The binder covers a patch on the DUF6916 domain-containing protein from Acidobacteriota where strand residues meet neighboring loops. The patch is mixed: greasy side chains and exposed backbone sit beside a few charged groups. When this document speaks of binding, it reports what a computer predicts; the structures and outcomes are all computed, and none has been measured.

Target sequence: MLDTLNYEELAAQVNTKFLVTEMADPFELELIEATERRITPSQEVFSLIFLGPKDLLLPQRMYQLAHARLGDGVLFLVPIEHSETGVKYEAAFNRLINPADFKRD

Starting binder, a nanobody: QVQLVESGGGLVQPGGSLRLSCAASGSIERLLAVGWYRQAPGEQRESVASMNRNGIIAYADSVKGRFTISRDNAKNTVALQMNSLKPEDTAVYYCHAFDVPNGEIESYWGQGTQVTVSS

Modelled complex:
């Protein structure tokens, strides 16, 4: 599931396309950025930034996404910018962590 | 690459029904999404219905309640049951799929099948 993949798996797919599939005319988003991961004693925090068509503004909600390598999942998308190049959306990740998991490389 | 072949088009009176079928050359379960589009003369191609590989379905507003998309994984087919047909449903209907033959999302289209709704 997309929402359970680790940061490294997601960040490796920057500049690849995702398909939004819950409308009669499915369409592509491009993953253009995985923000710098921040780690606190209790949380791992980062965002994925997607770029979509300029003439289609998605309301803020959960969306079904599909990716060729990462599989399927549901992400909460928030529109954060509308410009001539398209609409940017943020999927924010705020994950509770087990301190033992942070001893690895 | 997936190949798509539509069948089931024809001439029908208003209020009638037709069932379109789309045969896929590969496993339909692996396609990211499948669906139907239509194009009337002088019009842009428009979406009709879609189904993703998890079975989530969406319809264009103009066909909700009248059309039903379904898939048969054993027969490797996608169907569009069209009921209560109207003259404005007259169009060439195309099967469409999103596939990932080389790790990237690509669109594939069938040749189209004509549906004519006329008295």

Numbering runs sequentially along each chain. On the target, Leu19 and Pro26 offer greasy surface, Asp25 and Asp72 carry negative charge, and Thr21 and Gln64 are polar. The starting binder meets them with all three of its variable loops (CDR1, CDR2 and CDR3) and two framework residues, Tyr37 and Ser47. Each trial below changes the running best, which at first is this starting binder.

## Trial 1: positions 33, 59 and 103

Quick pass on alanine 33 to proline, tyrosine 59 to histidine and glycine 103 to methionine: the trio is predicted to hurt binding badly, and the running best stays. In the starting binder, these residues only graze the target: Ala33 near Leu19, Thr21 and Pro26, Tyr59 near Ala24, Gly103 near Ala68. The model finds no trustworthy placement for the variant, so its new contacts can't be read. Proline's rigidity may disturb CDR1, but nothing here isolates it.

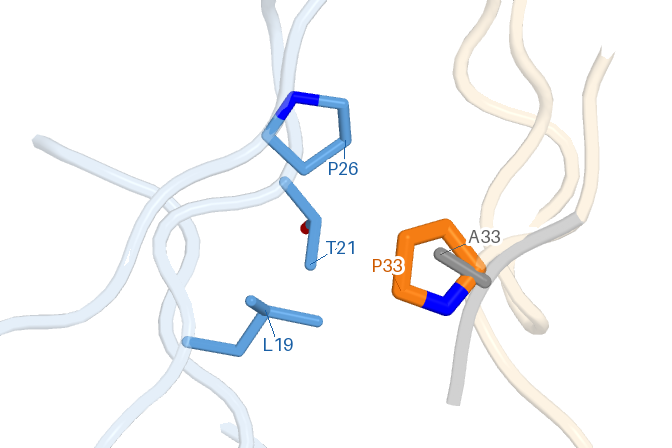
Alanine 33 (gray) to proline (orange), laid onto the earlier design's pose, with target residues Leu19, Thr21 and Pro26 in blue. Only one of the repeated predictions is pictured each time, with dashes for its possible hydrogen bonds; the text goes by what most predictions agree on, which may be fewer bonds.

## Trial 2: positions 52 and 105

For the variant with asparagine 52 to leucine and isoleucine 105 to lysine, the predicted strength of binding shrinks by a large margin. The running best is unchanged. Asn52, in CDR2, hydrogen-bonds to the target's Thr21, and Ile105, in CDR3, packs against Lys17, Phe18 and Leu19. The variant gets no dependable pose. Leucine can't replace the side-chain hydrogen bond, and lysine brings charge to a partly greasy spot; either may contribute.

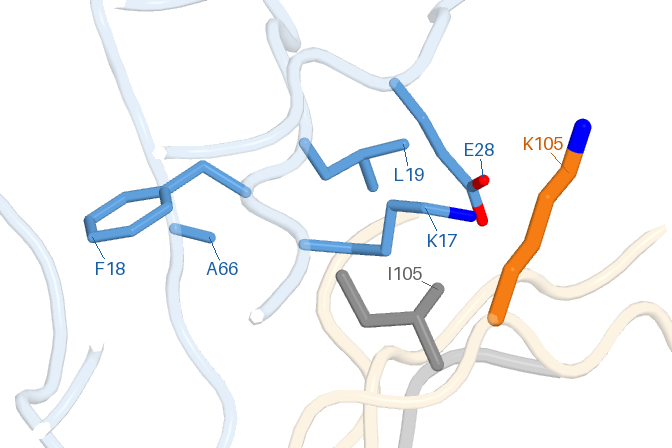
Isoleucine 105 to lysine, laid onto the earlier design's pose, near target residues Lys17, Phe18, Leu19, Glu28 and Ala66.

## Trial 3: positions 54 and 104

The binder with asparagine 54 to phenylalanine and glutamate 104 to arginine is predicted to underperform the running best by a wide gap, so it is dropped. Asn54, in CDR2, hydrogen-bonds to the target's Asp72, while Glu104, in CDR3, has no lasting contact with the target. Again the model can't place the variant convincingly. The contacts don't show which mutation is responsible.

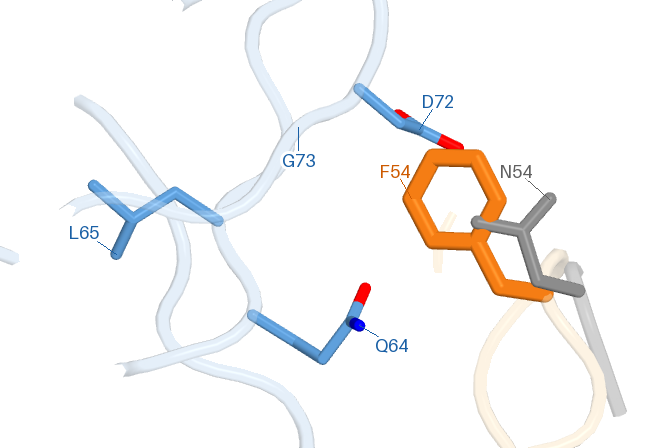
Asparagine 54 to phenylalanine, laid onto the earlier design's pose, near target residues Gln64, Leu65, Asp72 and Gly73.

## Trial 4: positions 33 and 98

When alanine 33 to valine and phenylalanine 98 to tyrosine are introduced, the complex with the target is predicted to be tighter, and the variant becomes the running best. Val33 now packs on Thr21 and Pro26, where alanine made only marginal contact. Tyr98, in CDR3, keeps phenylalanine's packing on Leu19 and Pro26 and adds a hydrogen bond to the backbone of Pro26. Nearby, Ala58 gains Ala24 while Ser50 lets go of Pro26. A larger greasy side chain and an added polar group both plausibly help, but the trial doesn't separate them.

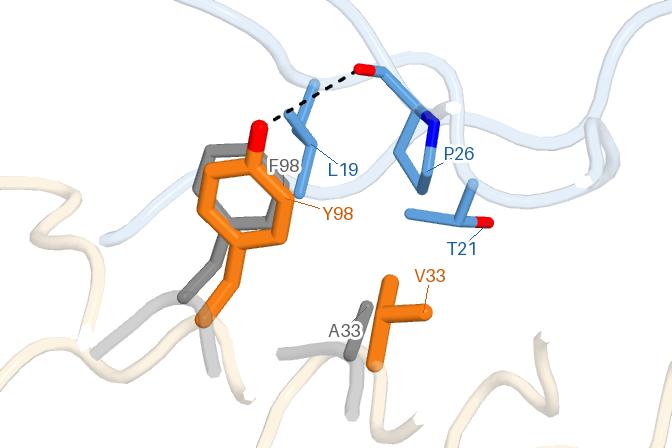
Phenylalanine 98 to tyrosine and alanine 33 to valine, near target residues Leu19, Thr21 and Pro26.

## Trial 5: positions 53 and 98

Quick pass on arginine 53 to threonine and tyrosine 98 to methionine: together they are predicted to hurt binding severely. The running best holds. Arg53, in CDR2, forms a salt bridge with the target's Asp72, and Tyr98 has the packing and hydrogen bond just described. No reliable pose emerges for the variant. Threonine has no charge to offer Asp72, which probably matters, though the change at 98 may matter as well.

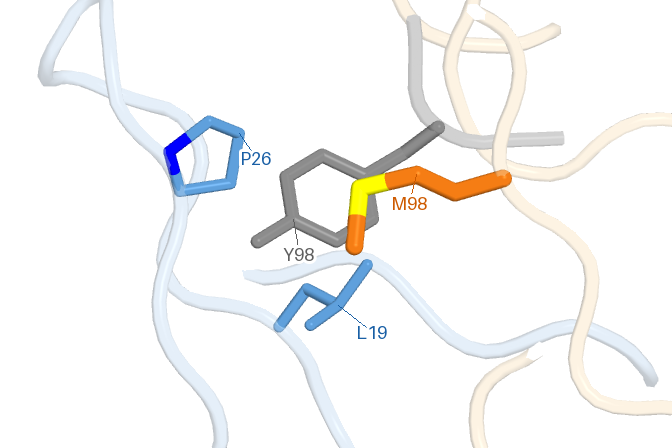
Tyrosine 98 to methionine, near target residues Leu19 and Pro26.

## Trial 6: positions 32 and 98

For the variant with leucine 32 to phenylalanine and tyrosine 98 to methionine, the predicted strength of binding shrinks greatly, and the running best stays in place. Leu32, in CDR1, packs on Leu19 and Ala66; Phe32 trades Leu19 for His67. Met98 still packs on Leu19 and Pro26 but loses the hydrogen bond to Pro26's backbone. Tyr37 also stops packing on Asp25, and Ile105 on Phe18. The lost polar contact at 98 may be part of the cause.

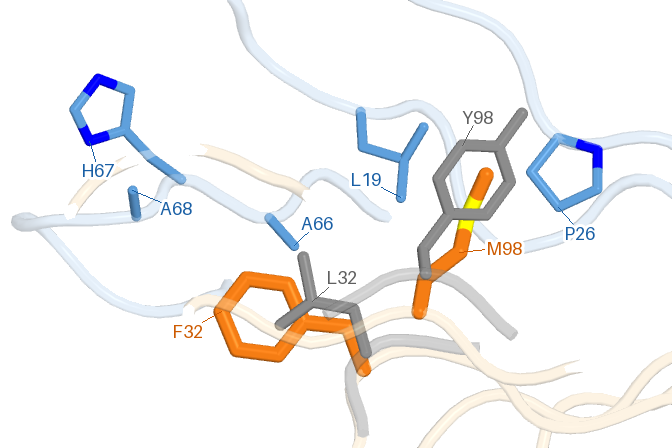
Leucine 32 to phenylalanine and tyrosine 98 to methionine, near target residues Leu19, Pro26, Ala66, His67 and Ala68.

## Trial 7: positions 50 and 103

The binder with serine 50 to alanine and glycine 103 to aspartate is predicted to outbind the running best, and it takes that place. Ala50, in CDR2, still packs on Ala24 but gives up serine's hydrogen bond to the backbone of Met23. Asp103, in CDR3, packs on the target's Arg69 and forms a salt bridge with it; glycine had only skimmed Ala68. The new pairing of opposite charges likely outweighs the lost hydrogen bond.

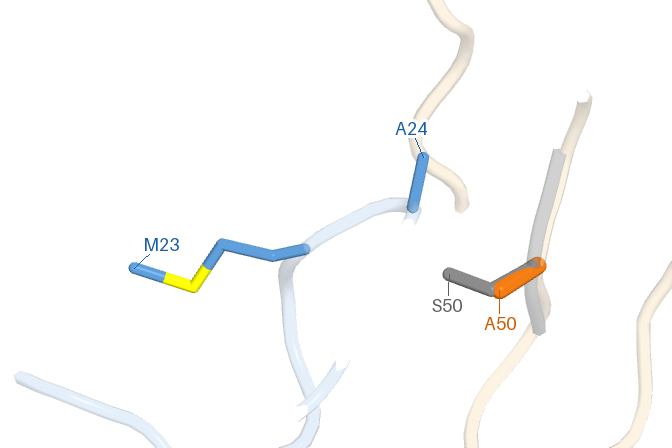
Serine 50 to alanine, near target residues Met23 and Ala24.

## Trial 8: positions 54 and 101

When asparagine 54 to phenylalanine and proline 101 to aspartate are introduced, the complex is predicted to be no different in strength, and the running best is kept. Phe54 swaps asparagine's hydrogen bond to Asp72 for packing on Gln64 and Asp72. Position 101, in CDR3, has no steady contact before or after. Ile56 loses Gln64 and Ile105 loses Phe18. The gains at 54 may simply offset those losses.

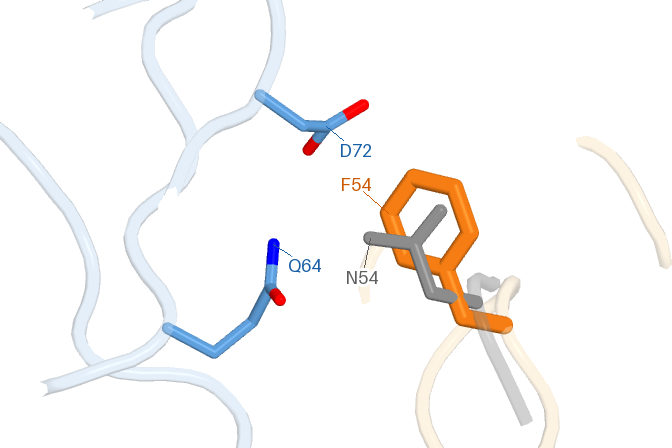
Asparagine 54 to phenylalanine, near target residues Gln64 and Asp72.

## Trial 9: positions 32, 54 and 103

Quick pass on leucine 32 to phenylalanine, asparagine 54 to arginine and aspartate 103 to arginine: the set is predicted to hurt binding, and the running best remains. Phe32 keeps Leu19 and Ala66 and adds His67 and Ala68. Arg54 packs on Met1 and Asp72 and hydrogen-bonds to Gln64. Arg103, however, only brushes Lys17, and the salt bridge with Arg69 is gone. The whole pose shifts, and Ser47 loses Ala24 and Asp25. Putting positive charge at 103, where the target is itself positive, is a likely problem.

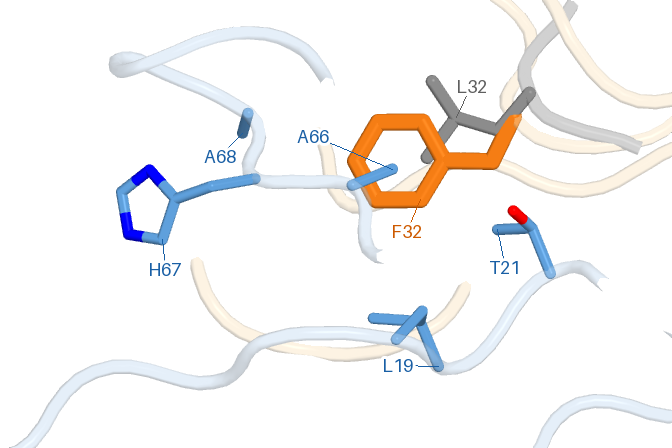
Leucine 32 to phenylalanine, near target residues Leu19, Thr21, Ala66, His67 and Ala68.

## Trial 10: positions 32 and 33

For the variant with leucine 32 to isoleucine and valine 33 to leucine, the predicted strength of binding shrinks sharply. It is not carried forward. Ile32 keeps Ala66 but loses Leu19, while Leu33 packs on Thr21 and Pro26 just as valine did. Asn52 gains a hydrogen bond to Thr21's backbone; Tyr37 stops packing on Asp25, and Ile105 on Phe18. These modest changes don't explain so large a drop.

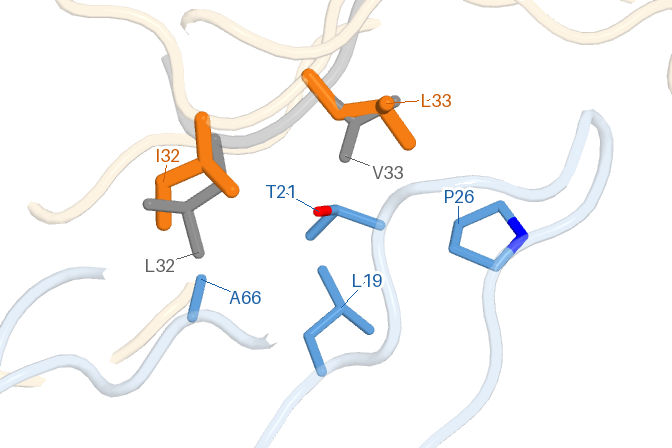
Valine 33 to leucine and leucine 32 to isoleucine, near target residues Leu19, Thr21, Pro26 and Ala66.

## Trial 11: positions 53 and 105

The binder with arginine 53 to asparagine and isoleucine 105 to asparagine is predicted to underperform the running best by a large margin, so the running best stands. Arg53 holds the salt bridge with Asp72, and Ile105 packs on Lys17, Phe18 and Leu19. The model offers no pose worth reading for the variant. Asparagine supplies neither the charge at 53 nor the greasy surface at 105, and both losses could plausibly count.

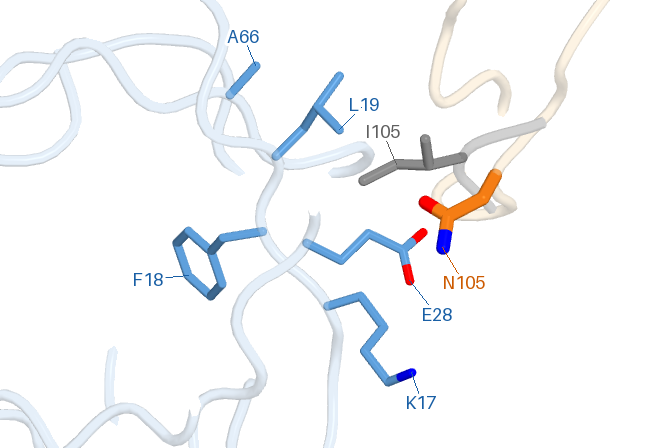
Isoleucine 105 to asparagine, laid onto the earlier design's pose, near target residues Lys17, Phe18, Leu19, Glu28 and Ala66.

## Trial 12: positions 28, 33 and 50

When isoleucine 28 to valine, valine 33 to alanine and alanine 50 to serine are introduced, the complex is predicted to be weaker, and the running best is retained. Position 28, in CDR1, has no steady contact either way. Ala33 slips back to grazing Leu19 and Pro26. Ser50 regains the hydrogen bond to Met23's backbone and packs on Ala24 and Pro26, while Ala58 loses Ala24. The smaller side chain at 33 may cost more than serine returns.

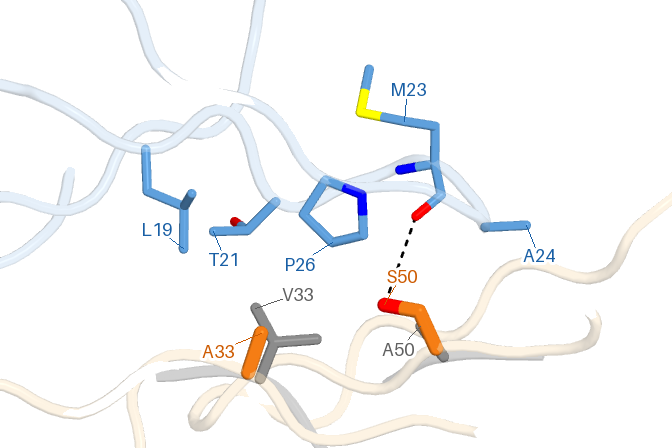
Alanine 50 to serine and valine 33 to alanine, near target residues Leu19, Thr21, Met23, Ala24 and Pro26.

## Trial 13: positions 32, 33 and 100

Quick pass on leucine 32 to isoleucine, valine 33 to methionine and valine 100 to leucine: the combination is predicted to hurt binding, leaving the running best as it was. Ile32 packs on Thr21 and Ala66, and Met33 keeps Thr21 but not Pro26. Leu100, in CDR3, reaches Leu19 and His67 as well as valine's Ala68. Elsewhere, Tyr37 and Ser47 stop packing on Asp25, and Asp103 on Arg69. The extra greasy contact at 100 evidently doesn't make up for the rest.

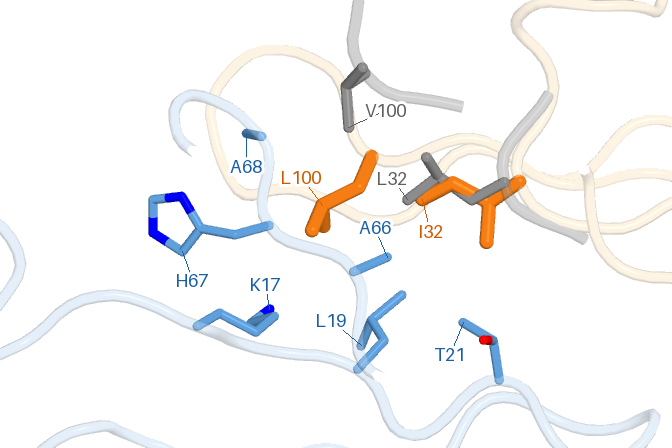
Valine 100 to leucine and leucine 32 to isoleucine, near target residues Lys17, Leu19, Thr21, Ala66, His67 and Ala68.

## Trial 14: positions 100, 103 and 105

For the variant with valine 100 to phenylalanine, aspartate 103 to glutamine and isoleucine 105 to lysine, the predicted strength of binding shrinks, and the running best is kept. The pose shifts. Phe100 leaves Ala68 for Lys17 and Leu19. Gln103 packs on Thr16 and Lys17 and hydrogen-bonds to Lys17's backbone. Lys105 packs on Leu19 and Pro26, forms a salt bridge with Asp25 and hydrogen-bonds to Pro26's backbone. Yet Tyr37 loses its hydrogen bond to Asp25, and uncharged Gln103 can't replace the salt bridge with Arg69, a probable part of the cost.

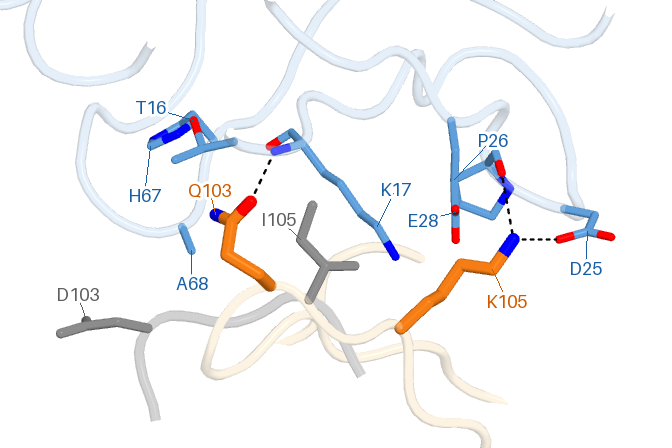
Isoleucine 105 to lysine and aspartate 103 to glutamine, near target residues Thr16, Lys17, Asp25, Pro26, Glu28, His67 and Ala68.

## Trial 15: positions 59, 98 and 103

The binder with tyrosine 59 to threonine, tyrosine 98 to glutamate and aspartate 103 to glutamate is predicted to fall far short of the running best, which stays. Tyr59 merely grazes Ala24, but Tyr98 and Asp103 both hold substantial contacts. The variant's pose is too uncertain to interpret. Glutamate puts charge where tyrosine packed on greasy Leu19 and Pro26, a plausible cause. Glutamate at 103 keeps the negative charge, so its own effect is unclear.

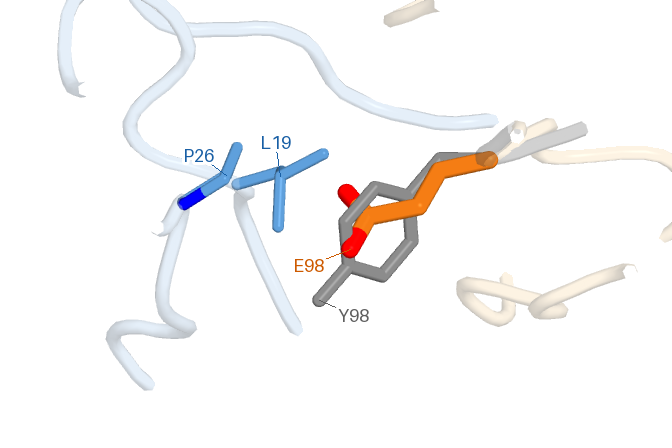
Tyrosine 98 to glutamate, laid onto the earlier design's pose, near target residues Leu19 and Pro26.

## Trial 16: positions 32 and 103

When leucine 32 to tryptophan and aspartate 103 to lysine are introduced, the complex is predicted to be weaker, and the running best doesn't change. Trp32 packs on Ala66, Gly71 and Asp72 but no longer on Leu19. Lys103 still packs on Arg69, now with like charges close together instead of a salt bridge. Ile105 also loses Phe18. That repulsion is a likely contributor, though the change at 32 isn't cleared.

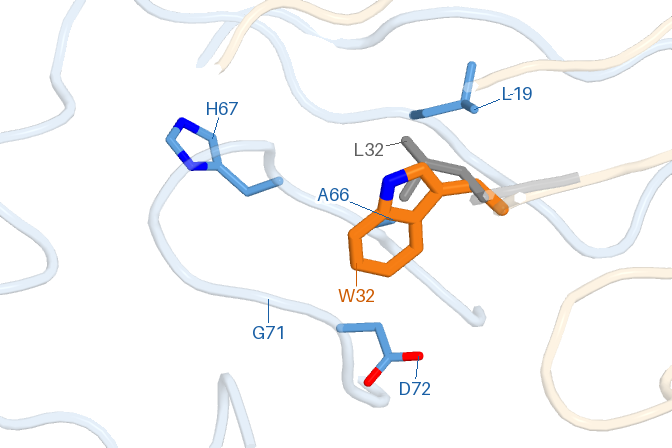
Leucine 32 to tryptophan, near target residues Leu19, Ala66, His67, Gly71 and Asp72.

## Trial 17: positions 98 and 105

Quick pass on tyrosine 98 to arginine and isoleucine 105 to leucine: the pair is predicted to hurt binding heavily, and the running best survives. Arg98 packs on Leu19 and gains a salt bridge with Glu28, but loses both the packing and the hydrogen bond at Pro26. Leu105 keeps Lys17 and Leu19 and swaps Phe18 for Glu28. The new salt bridge apparently doesn't repay the loss of tyrosine's aromatic, partly polar side chain.

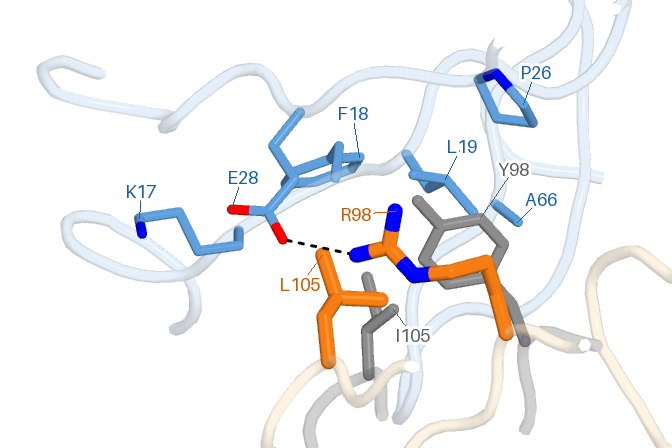
Isoleucine 105 to leucine and tyrosine 98 to arginine, near target residues Lys17, Phe18, Leu19, Pro26, Glu28 and Ala66.

## Trial 18: positions 54, 56 and 101

For the variant with asparagine 54 to leucine, isoleucine 56 to glycine and proline 101 to arginine, the predicted strength of binding grows, and it becomes the running best. Leu54 packs on Met1, Gln64, Asp72 and Gly73, where asparagine had one hydrogen bond to Asp72. Gly56 gives up isoleucine's packing on Glu22 and Gln64, and position 101 still has no steady contact. Asn52 gains hydrogen bonds to Gln64 and to Thr21's backbone; Ile105 gains Ala68 but loses Phe18, and Leu32 loses Leu19. The broader packing at 54 is a reasonable explanation, but not an isolated one.

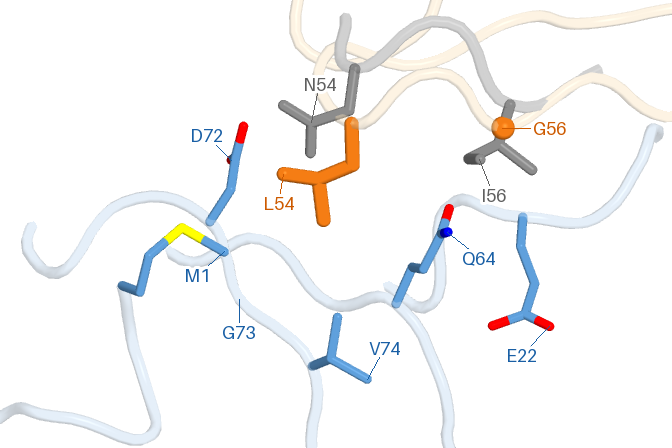
Asparagine 54 to leucine and isoleucine 56 to glycine, near target residues Met1, Glu22, Gln64, Asp72, Gly73 and Val74.

## The final design

The last running best is the overall best, with a confidently modelled interface and predicted binding far better than the starting binder's.

Final binder: QVQLVESGGGLVQPGGSLRLSCAASGSIERLLVVGWYRQAPGEQRESVAAMNRLGGIAYADSVKGRFTISRDNAKNTVALQMNSLKPEDTAVYYCHAYDVRNDEIESYWGQGTQVTVSS

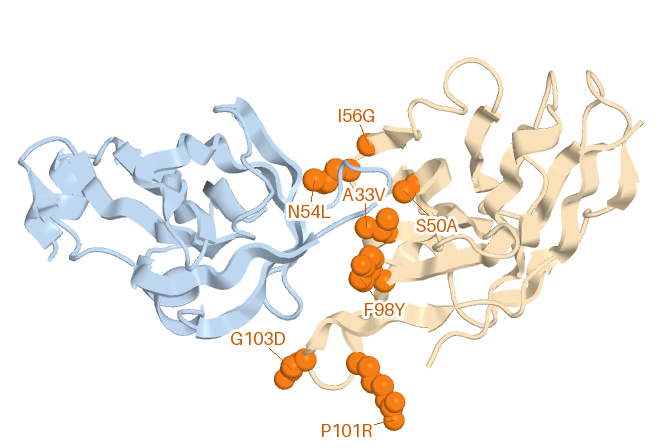
The whole final complex, target in pale blue and binder in pale orange, with side chains that differ from the start shown as orange spheres.

## What this target wants from a binder

The predictions favor an aromatic side chain with a polar group at 98: tyrosine packs on Leu19 and Pro26 and hydrogen-bonds to Pro26's backbone. Methionine, glutamate and arginine there all appear in large losses, though always with company.

Charge should match the target. Arginine at 53 faces Asp72, and both neutral replacements fall in heavily losing trials. Aspartate at 103 faces Arg69; arginine, lysine and glutamine all accompany losses, as does glutamate, so negative charge alone may not suffice.

At 33, valine is favored over every alternative tried, from alanine to methionine. Leucine at 32 and valine at 100 also hold up, since larger or reshaped side chains bring new contacts but no predicted gain. At 105, isoleucine is the safer choice: lysine, asparagine and even leucine appear only in losing sets. Small alanine suits 50, and asparagine suits 52, where it hydrogen-bonds to Thr21.

Position 54 is more tolerant. Leucine spreads over Met1, Gln64, Asp72 and Gly73 in the best design, while phenylalanine was neutral in one pairing and part of a large loss in another. Avoid giving up the charge pairs or Tyr98 for new contacts elsewhere. Because every trial combined mutations, these preferences remain predictions to test one position at a time.